User: What surface does this antibody Fv cover on the TNase-like domain of Arabidopsis thaliana Ribonuclease TUDOR 1?

Target: QWLKGRVKAVTSGDCLVITALSHNRAGPPPEKTITFSSLMAPKMARRGGIDEPFAWESKEFLRKLCIGKEVAFKVDYKVEAIAGREFGSVFLGNENLAKLVVKTGWAKVREPGQQNQDKVSPYIKELLQLEELAKQEGYGRWSK

Starting Fv: VH: QVQLQESGPGLVKPSQTLSLTCSFSGFSISTPGLAYGWIRQPSGKGLEWLAYIEYDGKKYYNPSLKSRLTISKDTSKNQVSLKITSVTAADTAVYFCARVIFNAFDYWGQGTLVTVSS VL: DIQMTQSTSSLSASVGDRVTITCRASQRITIGLAWYQQKPGKAVKLLIYYIPNLHSGVPSRFSGSGSGTDYTLTISSLQQEDFATYFCQQSFSLPWTFGQGTKLEIK

Computed backbone of the complex, before any changes:
Amino acid sequence: QWLKGRVKAVTSGDCLVITALSHNRAGPPPEKTITFSSLMAPKMARRGGIDEPFAWESKEFLRKLCIGKEVAFKVDYKVEAIAGREFGSVFLGNENLAKLVVKTGWAKVREPGQQNQDKVSPYIKELLQLEELAKQEGYGRWSK
Amino acid sequence: QVQLQESGPGLVKPSQTLSLTCSFSGFSISTPGLAYGWIRQPSGKGLEWLAYIEYDGKKYYNPSLKSRLTISKDTSKNQVSLKITSVTAADTAVYFCARVIFNAFDYWGQGTLVTVSS
Amino acid sequence: DIQMTQSTSSLSASVGDRVTITCRASQRITIGLAWYQQKPGKAVKLLIYYIPNLHSGVPSRFSGSGSGTDYTLTISSLQQEDFATYFCQQSFSLPWTFGQGTKLEIK
């Protein structure tokens, strides 16, 4: 079930805050935080920590790509162990953002564990291929 | 190392079909995530994108020439080809093949001149 | 179709100068903007893709910036080998289109 929204914020190289395009009610539009399914961007540090290498570059790439833009998105799964965090797929026009982020080398692909085979991107096969391409070509975090 | 080499006829008569081939080495044209395109540059003019074909065979053409263009690939030979039918003097140009990633051309051949003349 | 315009066809500068080359799109685009270097007798070279990403092996003195309709390529300290023609390309929508080029001449 695909929904439309506008990217309000980018919190990491794999995570967006998306708002409804319009609403008739008083107050701010509803928001949804979506993390890209099966992706792991370099982590932004918490207070007192140090960012992982390329965390800023990964976040900035995604922000410049999609901030303020209309996107189509779908929640693929939720992970209750981390407060029901929602993982999904997001398109900007015809561009699958997860594929773009992996192909440019700004996120790794997370393969499912033995127990979580159903918690995976519907695009996992292509994502793995694109990750391998990014590694071979030395893009983004794979640069030497 | 990635290399691309255009091969073409040099001279083609008006109304005939121009056929070009790009040979690739250093990688397979079946590599997921890649695509292969053709660009031309008439003398003293800018670059014009003609077509590209994705690793899985999906094709895209410049609408201004679409009815005259055919792009294809032969994975066993690691080659991509372009045909332009019904050529005129306006088709005289240097023709480049290039590899596509990120909707940009990351490696180019050196180009081959094609002259359309009686 | 989106037209890409490079208003300056030729530009002269000295080694060590900071050089800025501009490119304007006829309508707003997002990240689908690339910059290329073309030298006589050599294959065209990709410099910048998906502004501002530097292609592998491109010196860090090259950078790309811009948004909406206005985009720039900057060379922070011009080197002798940077004599070339530079052109932009949009890939936001088909057909993909190129700027007409800016020839950079070294004094």

Advisor: It covers a mostly helical surface, with VH over target K103, L133, E137 and the loop residue Y139, and VL over the hydrophobic F61, L65 and L100. Every structure and verdict on binding here is computed, not measured. Binder residues carry VH or VL, the rest are the target's, and numbering is sequential along each chain.

User: What happens with VH R99K, D106M and Y107R plus VL T30Q?

Advisor: This design is predicted to diminish binding greatly. Originally, VH R99 forms a salt bridge with E137, while VH D106 hydrogen-bonds to Y139 despite lying near the like charge of E137. VH Y107 and VL T30 only graze the target. Disturbing those polar bonds may be the cost, but no reliable pose emerges to show it.

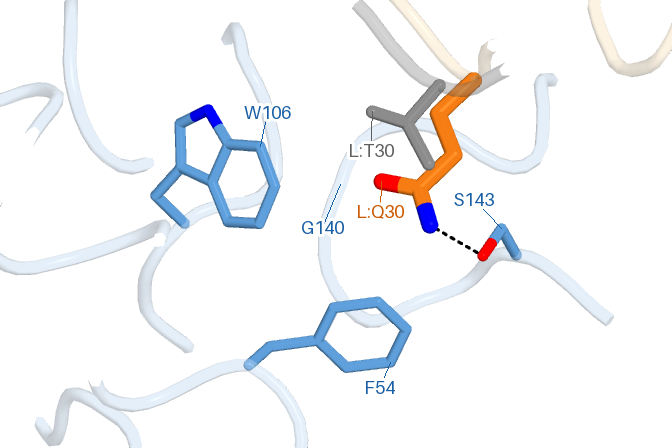
VL T30Q is shown with target F54, W106, G140 and S143, with the old side chain gray, the new one orange and target residues blue. Throughout, dashed lines are the polar contacts of just the one model drawn; only those that persist from model to model count as bonds in the text.

User: How about VL N53V and H55Y?

Advisor: The pair is predicted to boost binding and gives the new working design. In CDR-L2, VL N53 only skims F61 and W106, whereas valine rests against F61, plausibly a better match for an aromatic ring. VL residue 55 stays at the fringe of Y139, and VL I31 gains contact with L92. Neither substitution can take sole credit.

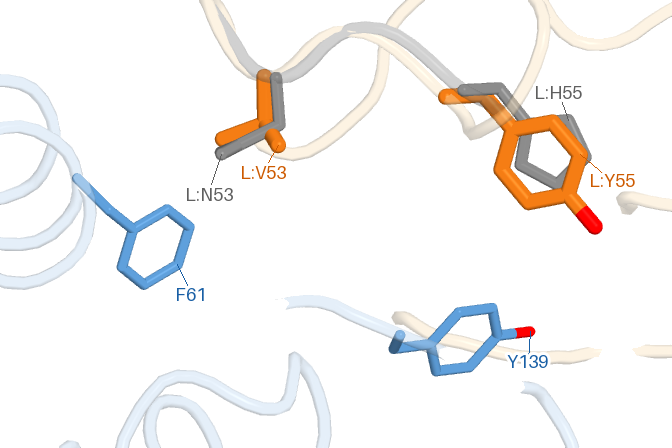
VL N53V and H55Y are shown with target F61 and Y139.

User: And VH T31H and F102W with VL Y50M and V53F?

Advisor: Predicted binding diminishes sharply. In the working design, VH F102 lies against K103, T104 and Y139, VL Y50 against E95 and L100, and VL V53 against F61, while VH T31 is peripheral. Larger rings could crowd these sites, and methionine lacks the hydroxyl that bonds to E95, but the new arrangement is too uncertain to tell.

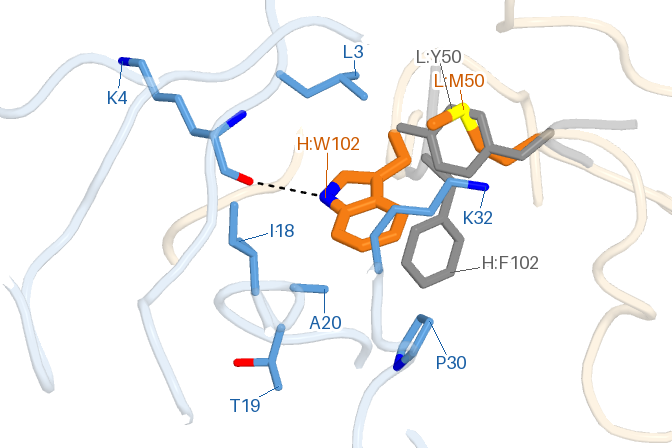
VH F102W and VL Y50M appear with target residues including L3, I18 and K32.

User: What does VL I31V do alone?

Advisor: It is predicted to diminish binding severely. VL I31, in CDR-L1, nestles against L65, L92 and E95, and the valine design has no dependable pose. Losing one carbon might loosen the fit in this particular background, though the contacts hardly explain so large an effect.

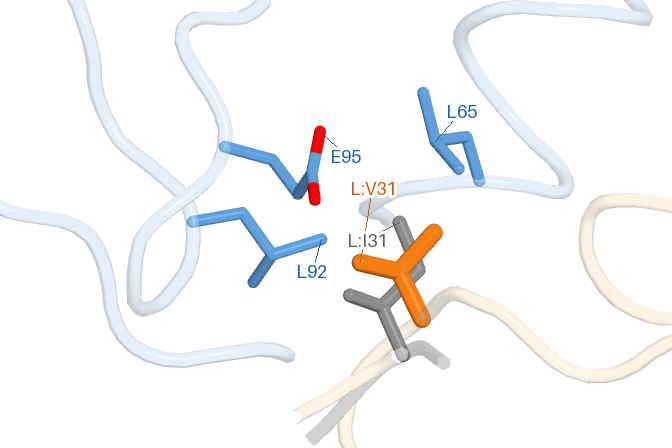
VL I31V is shown with target L65, L92 and E95.

User: And VL Y50M by itself?

Advisor: That is predicted to diminish binding, so tyrosine stays. Methionine keeps the contact with L100 but loses both the hydrogen bond and the packing with E95. New contacts from VH G33 and VH I101 to K103 apparently do not compensate. Tyrosine seems to suit a spot where hydrophobic and acidic residues meet.

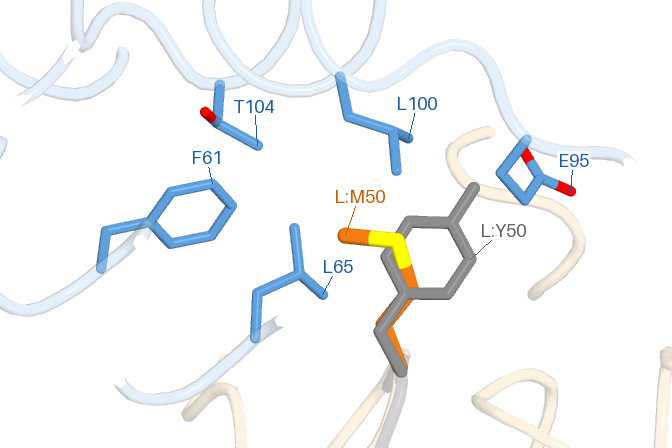
VL Y50M is shown with target F61, L65, E95, L100 and T104.

User: What about VL I31M?

Advisor: Modelled binding diminishes steeply. The Fv has no trustworthy placement, so methionine's contacts are unknown. A long, flexible side chain may fit among L65, L92 and E95 less well than the compact, beta-branched isoleucine.

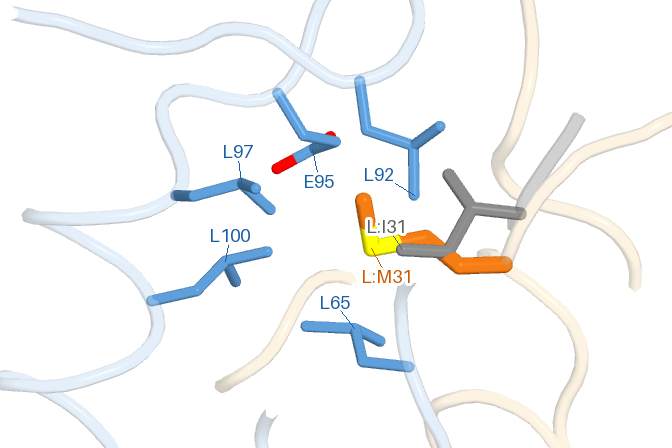
VL I31M appears with target L65, L92, E95, L97 and L100.

User: How does VH N103H fare?

Advisor: It is predicted to diminish binding greatly. VH N103, in CDR-H3, hydrogen-bonds to E95, and no convincing complex forms with histidine. Histidine can donate a hydrogen bond too, so the asparagine's smaller size and amide geometry probably matter.

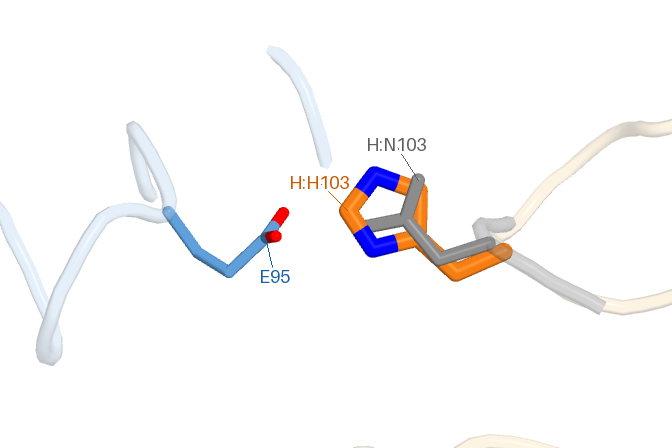
VH N103H is shown with target E95.

User: What if VH N103H comes with VL Y50D, I51W and V53M?

Advisor: Again, expected binding diminishes drastically. Both VH N103 and VL Y50, hydrogen-bond partners of E95, are replaced, and aspartate could repel that glutamate. The other substitutions add bulk near K69 and F61. Without a credible pose these remain inferences, and the working design stands.

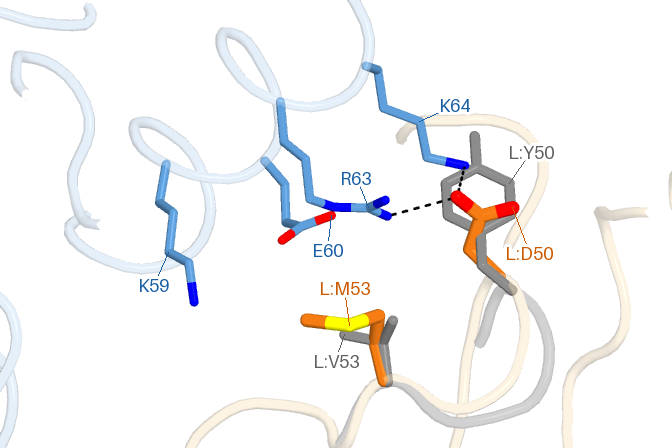
VL Y50D and V53M appear with target K59, E60, R63 and K64.

User: What comes of VL T30I?

Advisor: This substitution is predicted to boost binding and is carried forward. VL T30 touches L92 and hydrogen-bonds through its backbone to K69, while isoleucine lies against both L92 and G93. More nonpolar surface against this target loop may help in the current setting.

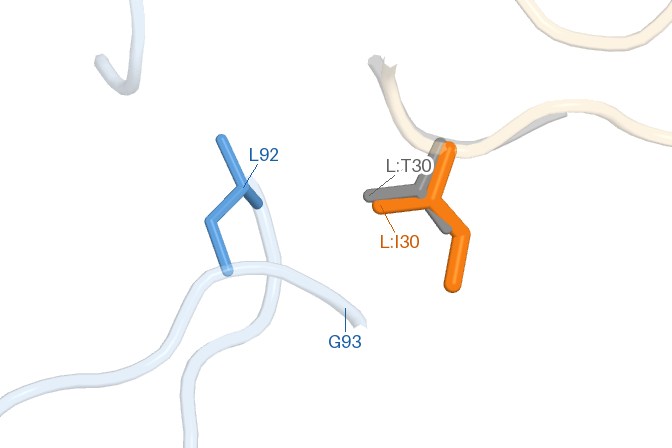
VL T30I is shown with target L92 and G93.

User: And VL P52F?

Advisor: Predicted binding gets a boost, and phenylalanine joins the working design. Proline meets only K64, whereas the aromatic ring reaches K64 and L65, probably covering more of the leucine and the lysine's hydrocarbon stem. Elsewhere, VH I101 picks up contact with L133.

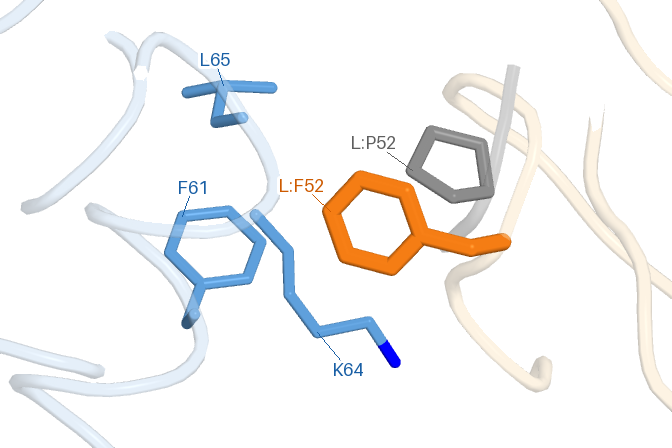
VL P52F is shown with target F61, K64 and L65.

User: What about VH R99N and I101F with VL I30S?

Advisor: Together they are predicted to diminish binding heavily, and the Fv sits differently. VH residue 99 loses its salt bridge to E137, VH residue 101 leaves L133 and Y139 for K64, and VL residue 30 trades K69 and L92 for a hydrogen bond to the G138 backbone. Losing the charge pair may unseat the Fv, but no single substitution is isolated.

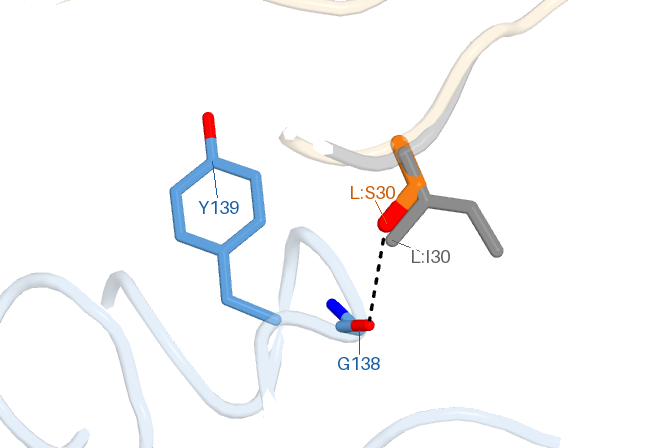
VL I30S is shown with target G138 and Y139.

User: How do VL I30T, S91G and F92G fare?

Advisor: They are predicted to boost binding, and all three are kept. The restored VL T30 still meets L92. In CDR-L3, VL S91 has no lasting contact and VL F92 only brushes N94, and neither glycine engages the target. VL F52 gains F61, while VH I101 loses L133. Glycines might let neighboring loops settle differently, but the contacts do not clearly explain the gain.

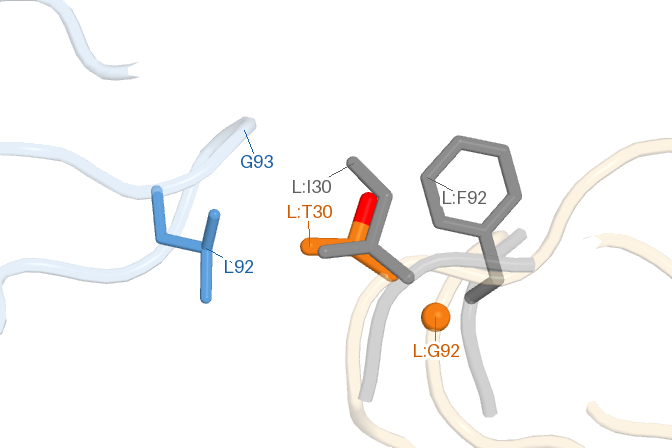
VL I30T and F92G appear with target L92 and G93.

User: What does VH I101V do?

Advisor: Predicted binding is essentially unchanged, so isoleucine stays. It sits against K103 and Y139, which the shorter valine scarcely reaches, and in the valine design VH D106 comes near the like-charged E137. Some loss of packing seems tolerable here.

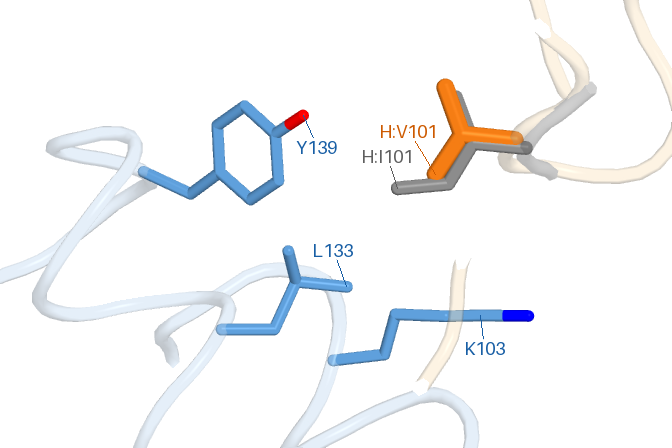
VH I101V is shown with target K103, L133 and Y139.

User: And VH I101V together with VH F102T and VL F52W?

Advisor: This design is predicted to diminish binding sharply. No reliable pose remains. Since VH I101V alone is neutral, suspicion falls on the other two or on the combination. Threonine removes the ring that covers K103, T104 and Y139, and tryptophan may be too large beside F61, K64 and L65.

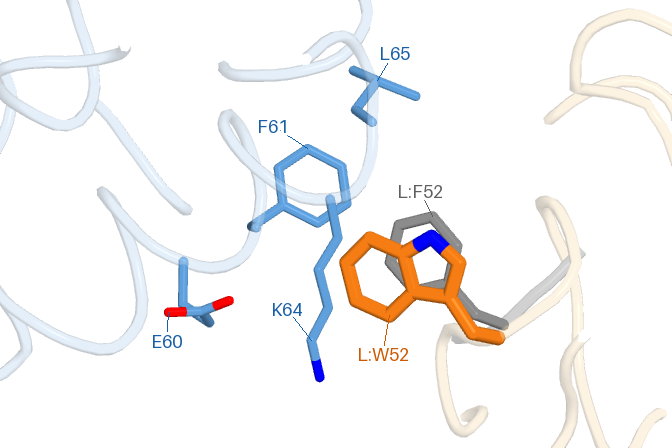
VL F52W appears with target E60, F61, K64 and L65.

User: What about VH L34V with VL I31V?

Advisor: Computed binding holds about level, and the working design is unchanged. VH V34 keeps the leucine's contact with L133, and VL V31 keeps L65, L92 and E95. VH F27 gains L133 as VL T30 loses L92. Given its earlier large loss, VL I31V seems to depend on the surrounding sequence.

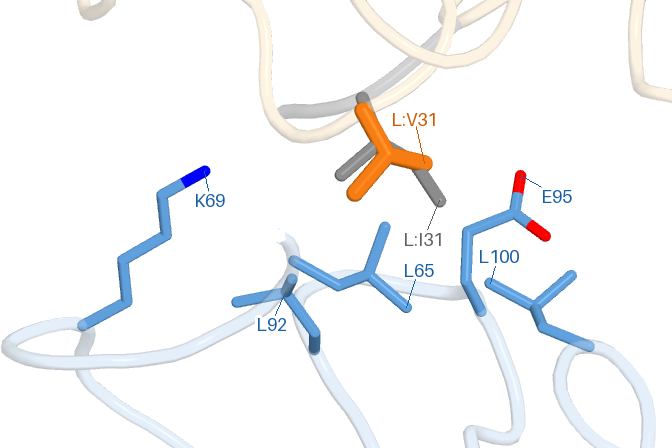
VL I31V is shown with target L65, K69, L92, E95 and L100.

User: And VH A35S and D106N with VL I31V and Y55H?

Advisor: These are predicted to boost binding slightly, and they are adopted. VH D106 only grazes Y139 in the working design, whereas asparagine hydrogen-bonds to it and brings no negative charge near E137. VL V31 holds L65 and E95, but both it and VL T30 lose L92, while VH I101 regains L133. VH residue 35 and VL residue 55 make no stable contact before or after. The asparagine is a plausible contributor, though its effect is not isolated.

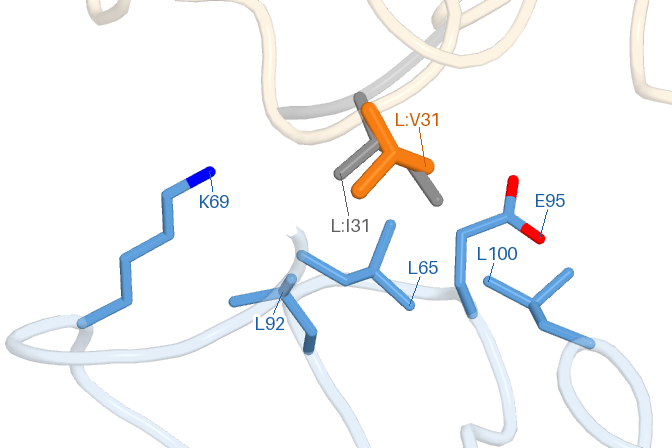
VL I31V appears with target L65, K69, L92, E95 and L100.

User: Which design is best overall?

Advisor: That last one, which is predicted to bind far better than the start. It carries VH A35S and D106N with VL I31V, P52F, N53V, S91G and F92G.

Final Fv: VH: QVQLQESGPGLVKPSQTLSLTCSFSGFSISTPGLSYGWIRQPSGKGLEWLAYIEYDGKKYYNPSLKSRLTISKDTSKNQVSLKITSVTAADTAVYFCARVIFNAFNYWGQGTLVTVSS VL: DIQMTQSTSSLSASVGDRVTITCRASQRITVGLAWYQQKPGKAVKLLIYYIFVLHSGVPSRFSGSGSGTDYTLTISSLQQEDFATYFCQQGGSLPWTFGQGTKLEIK

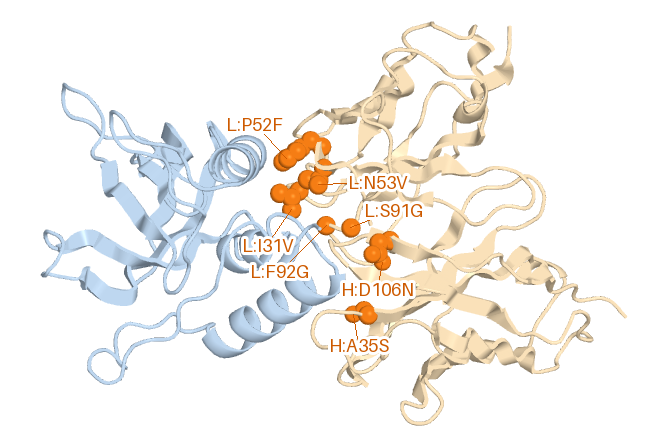
The whole final complex is shown with the target pale blue, the binder pale orange and side chains that differ from the start as orange spheres.

User: So what does this target want from a binder?

Advisor: The predictions favor hydrophobic cover around F61, L65 and L100: tyrosine at VL 50, phenylalanine at VL 52, valine at VL 53 and a beta-branched residue at VL 31, where valine works only in some backgrounds. Around K103, L133 and Y139, they favor keeping VH F102 and aliphatic side chains at VH 34 and VH 101. The preferred polar partners are VH R99 for E137, VH N103 for E95 and, more tentatively, VH N106 for Y139.

They argue against methionine at VL 31 or VL 50 and histidine at VH 103, each unfavorable alone. Replacing VH R99 or VH F102, or further enlarging VL 52 or VL 53, also looks risky, although that evidence comes only from combined substitutions.